Researcher: A phenylalanine on a loop stands out in this site, beside a stretch of helical surface. The target is the DUF465 domain-containing protein from Microvirga, possibly just one domain of it.

Target: MAVHVKYPLGHRVPNADGFYSSDILPLLQNILAELADLDFAHEKNLNRIRQSAADDAEKSAMIVRLRRQHRDMREPFVHELTTLRERIDTIFR

Starting minibinder: SPEAEAKVKEGIENLEKFLEDAAKENLDEEERQRAIFYAVTFVKEVLETTGEELDEFFEELKEAIKEAGGSDEVLELAEAVQEKAKELQ

Folding the sequences together gives this model.
């Protein structure tokens, strides 16, 4: 079993008291945690390239590739987020 | 609007609790940076869906932390999150 930190440091907000229902808030938090994990990994990968011995042209090419890969990996979570936002908007309308 | 204001308030409460929990952990630097990215991602969602301004959101967050008796460590984390959010804009 892989160690996974979805919501920061064991914090959970299974909450129907506020603006979000108890089943919407955990879904939102999970999607945002997945996006944050991808963004953190992306920054680490960028830093590794920047510190490498490659010349500037090679670094630029690698950075372009990383940005494309990062965008592709984010896309399904961005889609889920957009869908969840539409569901939330319907509730407040 | 009333809906946006309520969403900002709930966002501040959720983030304050998250930062309090993070400050209590013995995070190494990698874990701390990961927590900062989680917080930034959450803040961006709140700002994008409410129209709230970044610096105003963090002013309100820091006020809430102080009112709750939050430590200097919690305030330092809030400032780190604010700085990272500006960097990633």
């Amino acid at each position: 079993m892989a160690v996974h930190v979805k919501y920061p440091l064991g914090h959970r907000v299974p909450n129907a008291d506020g603006f979000y229902s108890s089943d919407i808030l955990p879904l939102l938090q999970n999607i945002l945690a997945e996006l944050a994990d991808l963004d953190f990994a992306h920054e680490k990968n960028l830093n590794r390239i920047r510190q490498s011995a490659a010349d500037d042209a090679e670094k630029s090419a690698m950075i372009v590739r990383l940005r494309r890969q990062h965008r592709d990996m984010r896309e399904p979570f961005v889609h889920e987020l957009t869908t969840l936002r539409e569901r939330i908007d319907t509730i407040f309308r | 609007s009333p809906e946006a204001e309520a969403k900002v308030k709930e966002g501040i409460e959720n983030l304050e609790k998250f930062l309090e929990d993070a400050a209590k952990e013995n995070l190494d630097e990698e874990e701390r940076q990961r927590a900062i990215f989680y917080a930034v991602t959450f803040v961006k969602e709140v700002l994008e869906t409410t129209g709230e301004e970044l610096d105003e959101f963090f002013e309100e967050l820091k006020e809430a932390i102080k009112e709750a008796g939050g430590s200097d460590e919690v305030l330092e984390l809030a400032e780190a999150v604010q700085e990272k959010a500006k960097e990633l804009q």

Modeller: That is target F19. The structures and binding effects here come from a prediction model, so they are presumably fair guesses, but none is measured.

Researcher: Every swap is in the binder and is judged against the template, the best design so far. What about K7L, K17L and T49S? The old residues touch target F19, H11 and R85, respectively.

Modeller: The trio is predicted to be harmless, without gain, so the template stays. L7 lies against target F19 and Y20, L17 meets R12, and S49 loses steady contact. The changes may cancel out.

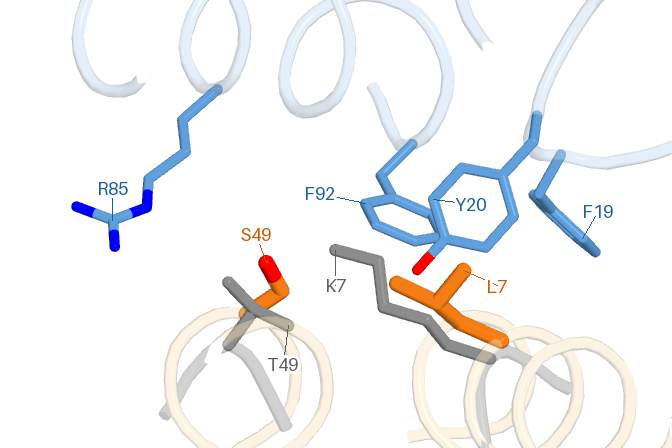
K7L and T49S near target F19, Y20 and R85, with old side chains gray, new ones orange and target residues blue. Here and below, any dashes link polar atoms that lie close in one sampled model; the text counts only contacts that most of the models share.

Researcher: And E3L? The glutamate, on the binder's first helix, only grazes target F19.

Modeller: It is predicted to improve binding and joins the template. L3 rests against F19, probably because a nonpolar side chain suits the ring better than a carboxylate.

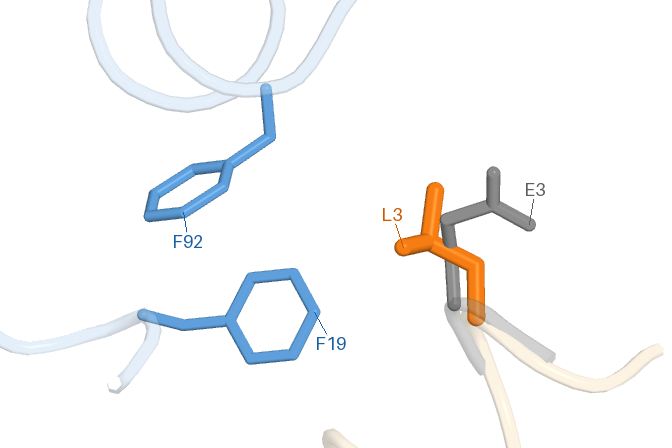
E3L beside target F19 and F92.

Researcher: Next are L3I, E31G and R34M. L3 touches target F19, E31 brushes V3, and R34 contacts V3 and F40 while forming a salt bridge with D37.

Modeller: This round is predicted to impair binding severely. No reliable pose emerges, so explanations are tentative: methionine cannot keep the salt bridge, and glycine may loosen the second helix.

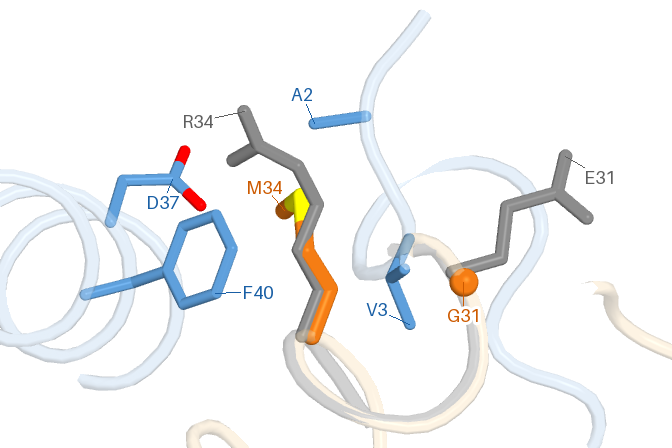
R34M and E31G laid onto the earlier pose, near target V3, D37 and F40.

Researcher: How about K7W, N14F and Q33D? K7 touches target F19, N14 hydrogen-bonds to R12, and Q33 rests on F40.

Modeller: Together they are predicted to be very harmful. W7 moves to target Y20 and L28, F14 meets Q29, and D33 stays on F40. Binder E10 loses its hydrogen bond to the target's Y20 backbone, so the large rings may disturb the loop's fit.

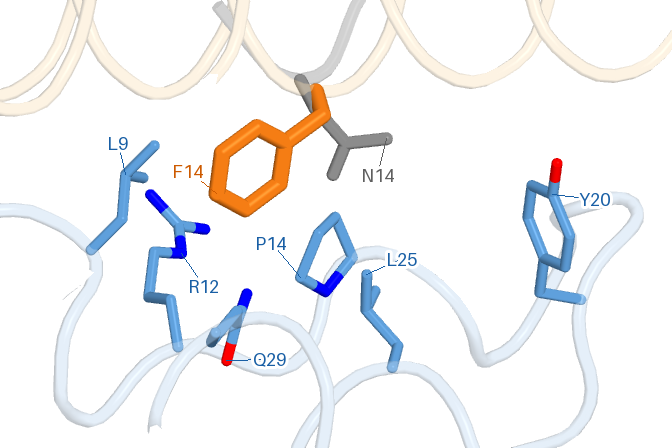
N14F among target R12, Y20 and Q29.

Researcher: Consider K17L, A35D and F37L. The first two positions lack steady contacts, while F37 lies against target D39, F40 and E43.

Modeller: The set is predicted to impair binding greatly. L17 skims target R12 and D35 pairs with K6, but L37 retains only F40. Losing the ring's broad coverage is a plausible cause, though it isn't isolated.

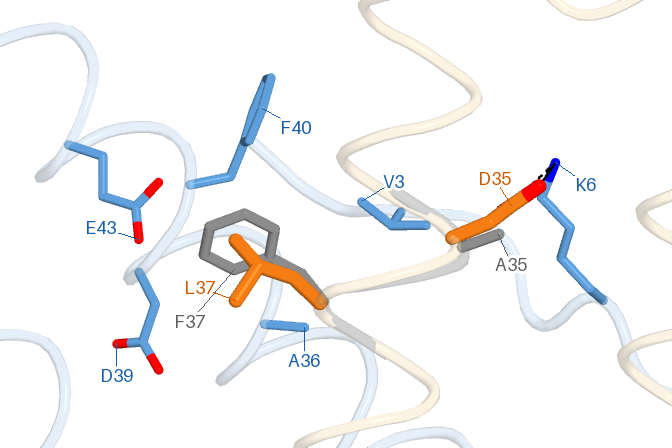
F37L and A35D near target K6, D39, F40 and E43.

Researcher: What of N14Q with Y38F? N14 bonds to target R12, and Y38 contacts Y7, L32 and A33.

Modeller: The pair is predicted to be helpful, and both enter the template. Q14 settles on target Y20, F38 covers L9, L32, A33 and A36, and binder F42 gains L9 and Y20. Shedding a hydroxyl may suit this nonpolar patch, but either swap could be responsible.

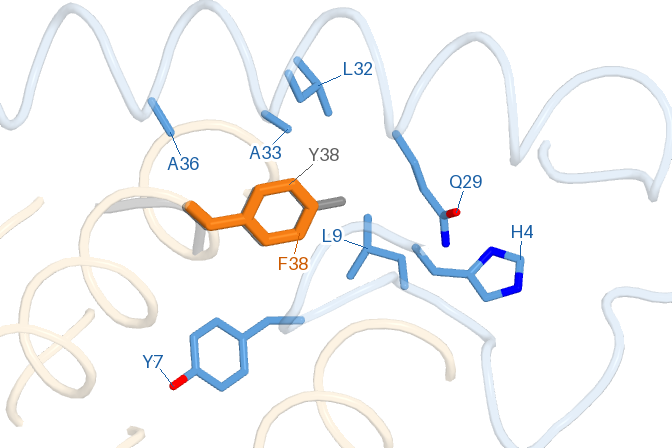
Y38F against target L9, L32, A33 and A36.

Researcher: Then L3V and K17F? L3 sits on target F19, and K17 has no stable partner.

Modeller: They are predicted to leave binding about level, and neither is kept. V3 still reaches F19, so a smaller nonpolar group seems adequate. F17 meets target R12 without evident benefit.

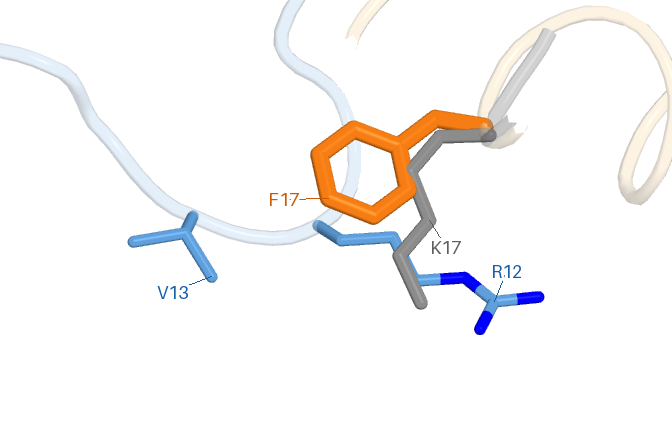
K17F near target R12 and V13.

Researcher: And A6R, where alanine just brushes target F19?

Modeller: It is predicted to be harmless, but no advance. R6 touches F19 and hydrogen-bonds to the target's D17 backbone. Restraining such a flexible side chain may offset that gain.

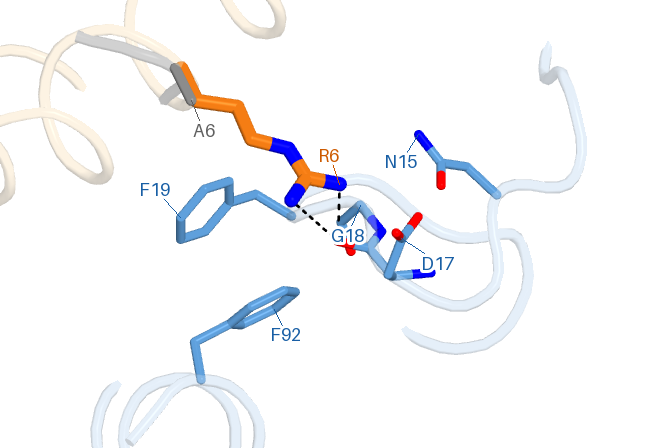
A6R beside target D17 and F19.

Researcher: What does T41A do? The threonine, on the second helix, contacts target L32.

Modeller: Predicted binding hardly changes, so the template stands. Alanine also reaches L32, suggesting the hydroxyl is dispensable.

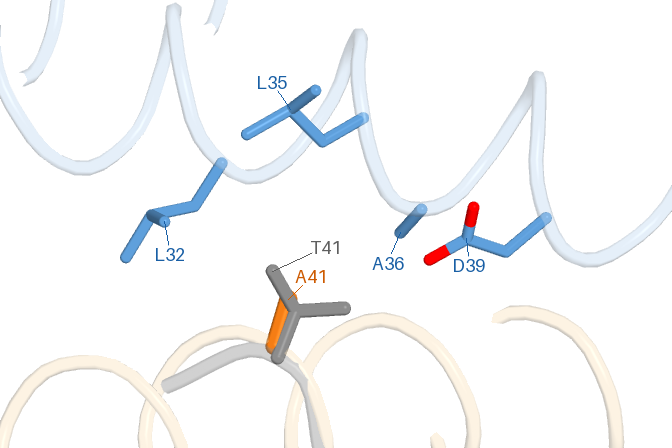
T41A near target L32 and A36.

Researcher: How does A22Q fare? A22 makes no lasting target contact.

Modeller: The swap is predicted to be neutral and is left out. Q22 picks up target Y7 as binder L27 loses it, perhaps an even trade.

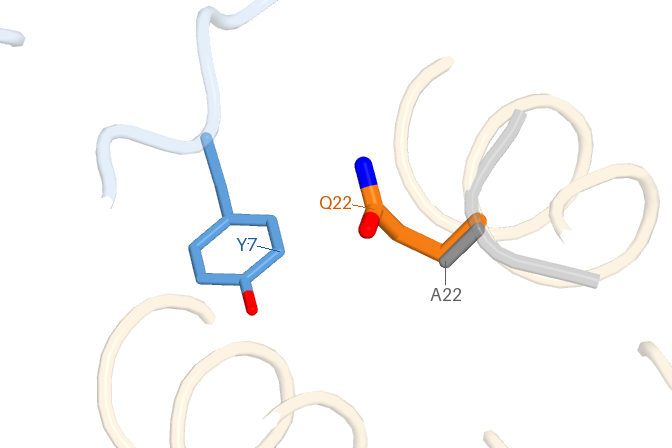
A22Q beside target Y7.

Researcher: Take D21E and K84D. D21 grazes target H11, and K84, on the fourth helix, forms a salt bridge with E43.

Modeller: This combination is predicted to be strongly harmful. E21 touches target P8, while D84 has no steady partner. Reversing the charge near acidic E43 is the likelier cause, though the swaps come together.

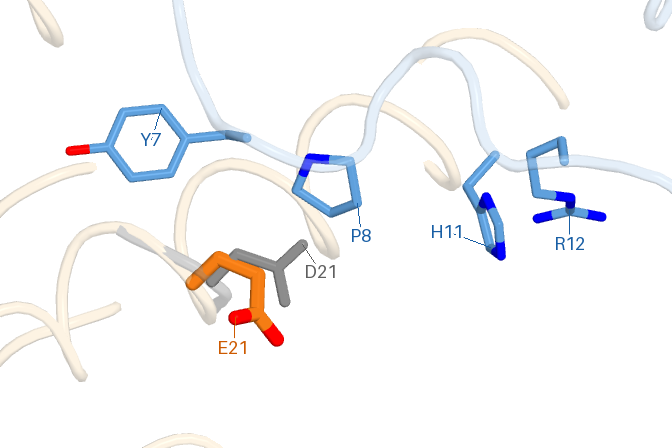
D21E near target P8 and H11.

Researcher: What about F38D and E45V? F38 covers target L9, L32, A33 and A36, while E45 touches L32 and L81 and pairs with R85.

Modeller: They are predicted to impair binding drastically, leaving no trustworthy pose. Presumably a charge fits the nonpolar patch poorly, and valine cannot replace the salt bridge.

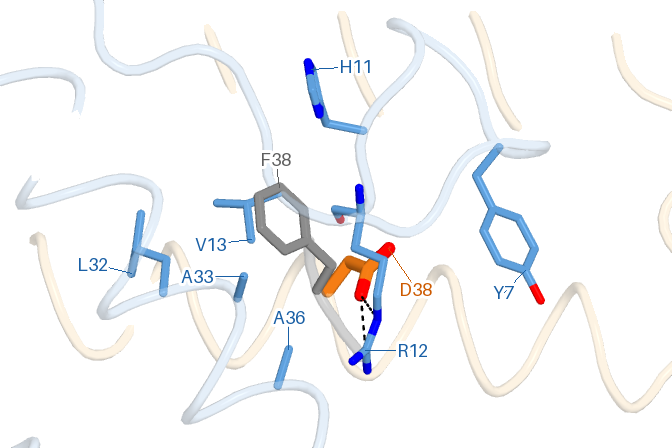
F38D near target L32, A33 and A36.

Researcher: And K17L alone, at that position without a steady partner?

Modeller: It is predicted to be harmless and isn't adopted. L17 contacts target H11 to no apparent advantage. That points to A35D or F37L for the earlier loss.

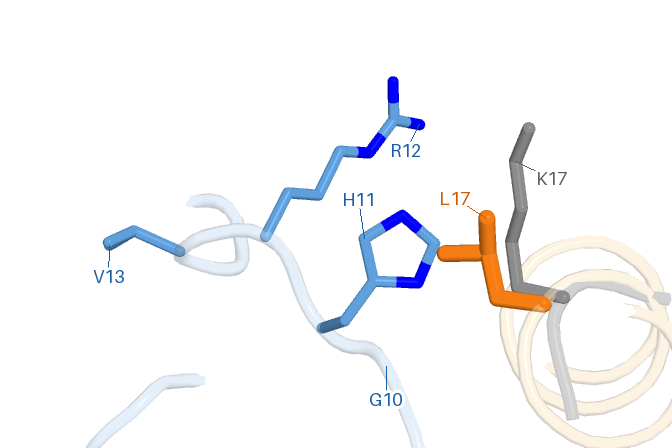
K17L near target H11 and R12.

Researcher: Now E25L, T41A and T49S. E25 skims target Y7, T41 touches L32, and T49 touches R85.

Modeller: The three are predicted to improve binding and form the new template. A41 and S49 keep their partners, and binder L25 has no steady contact. Elsewhere, binder K7 gains a salt bridge with target D89, while binder E48 loses one with R85. These contacts don't clearly explain the gain, and T41A alone is neutral.

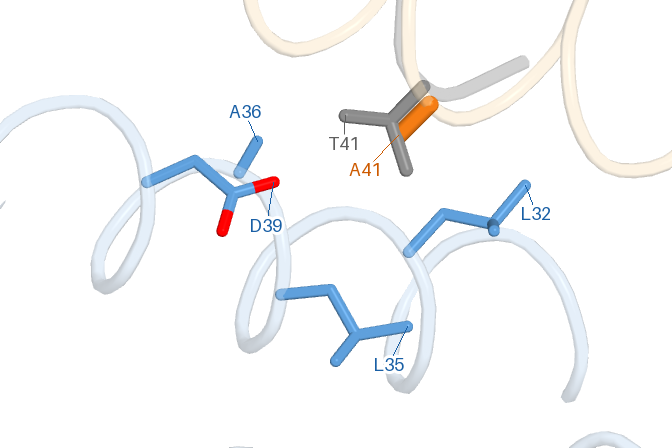
T41A near target L32, L35 and A36.

Researcher: How about L3M, K7R and E10R? All three old residues touch target F19. K7 also meets Y20 and D89, and E10 contacts G18 and Y20 and hydrogen-bonds to the F19 and Y20 backbone.

Modeller: The round is predicted to be highly harmful. M3 only grazes target F92, R7 keeps F19 and D89, and R10 merely leans on Y20. Arginine cannot accept hydrogen bonds as glutamate does, which may loosen the loop.

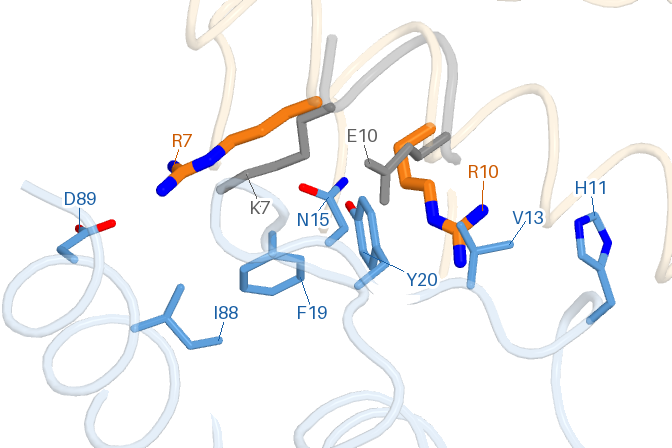
E10R and K7R near target F19, Y20 and D89.

Researcher: And E10T by itself, replacing those same loop contacts?

Modeller: It is predicted to impair binding. T10 touches only target F19, and binder K7 loses Y20. Threonine is probably too short to make the backbone bonds.

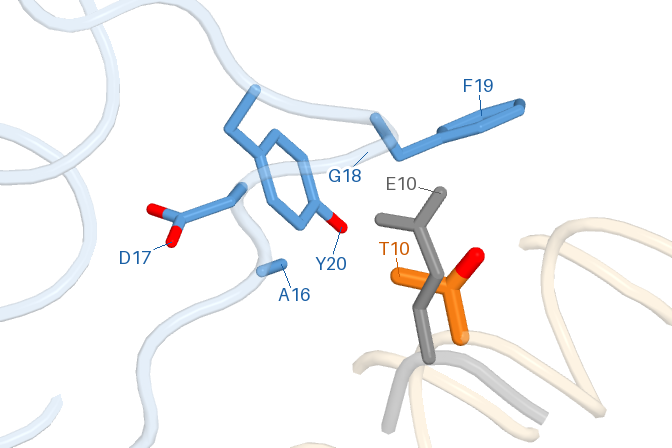
E10T beside target G18, F19 and Y20.

Researcher: What about E30G? The glutamate rests on target F40.

Modeller: That swap is predicted to be harmful. G30 scarcely reaches the ring. The missing side chain, glycine's poor helix propensity, or both could explain it.

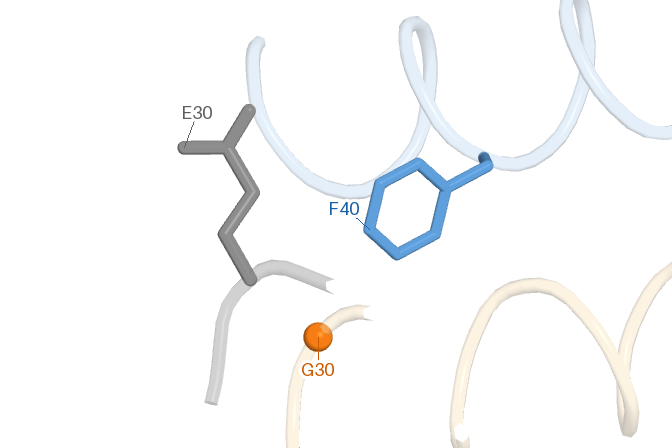
E30G beside target F40.

Researcher: Consider Q14N, F42I and E45L. Q14 touches target Y20, F42 covers L28 and L32, and E45 meets L81 and pairs with R85.

Modeller: They are predicted to impair binding sharply. The pose shifts: N14 bonds to the target's P14 backbone, I42 just brushes L32, and L45 spreads over L28, L32, L81 and R85. Binder E10 loses its bond to Y20. The extra leucine packing apparently cannot make up for what is lost.

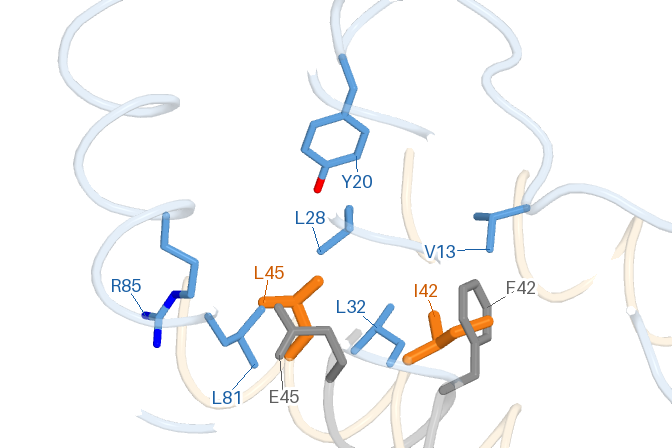
E45L and F42I near target L28, L32, L81 and R85.

Researcher: And E10V with R34V? E10 bonds to the target loop, while R34 pairs with target D37 and lies on F40.

Modeller: The pair is predicted to be very harmful. The binder adopts a different pose, with V10 on target F19 and V34 faintly touching L28, L81 and R85. Valine can supply neither polar interaction, which may be why the orientation changes.

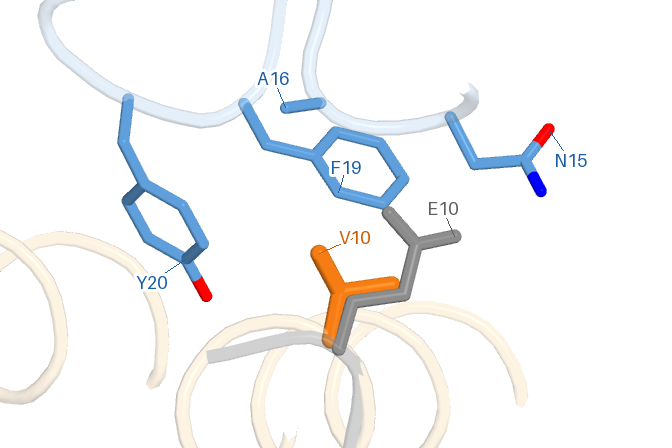
E10V near target F19 and Y20, with the old binder laid onto the new pose.

Researcher: Which design comes out best?

Modeller: The one carrying E3L, N14Q, E25L, Y38F, T41A and T49S. It is predicted to bind far better than the start, with a confidently modelled interface.

Final design: SPLAEAKVKEGIEQLEKFLEDAAKLNLDEEERQRAIFFAVAFVKEVLESTGEELDEFFEELKEAIKEAGGSDEVLELAEAVQEKAKELQ

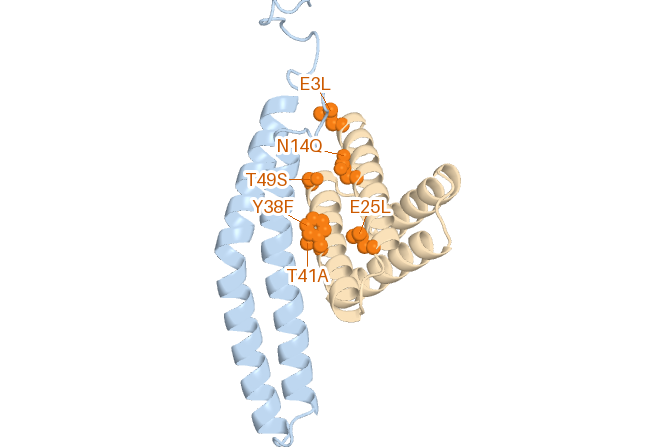
The final complex, with the target pale blue, the binder pale orange and side chains that differ from the start as orange spheres.

Researcher: So what does this target want from a binder?

Modeller: At the target's F19 and Y20 loop, the predictions favor a nonpolar residue at binder position 3 and glutamate at 10 to bond with the backbone. Single swaps support both, and binder K7 and Q14 add packing there.

Along the target helices, they favor binder F38 and F42 over the nonpolar patch around target L32, with a small residue sufficing at 41. Binder F37 and E30 cover target F40. Complementary charges pair binder K7, R34, E45 and K84 with target D89, D37, R85 and E43, respectively. Apart from position 30, that evidence comes mostly from grouped swaps and is less certain.

They disfavor shortening E10 or placing glycine at 30 and, more tentatively, removing those salt bridges, shrinking the aromatic rings or putting a charge at 38. Extra contacts from binder positions 6, 17 and 22 bring no predicted gain.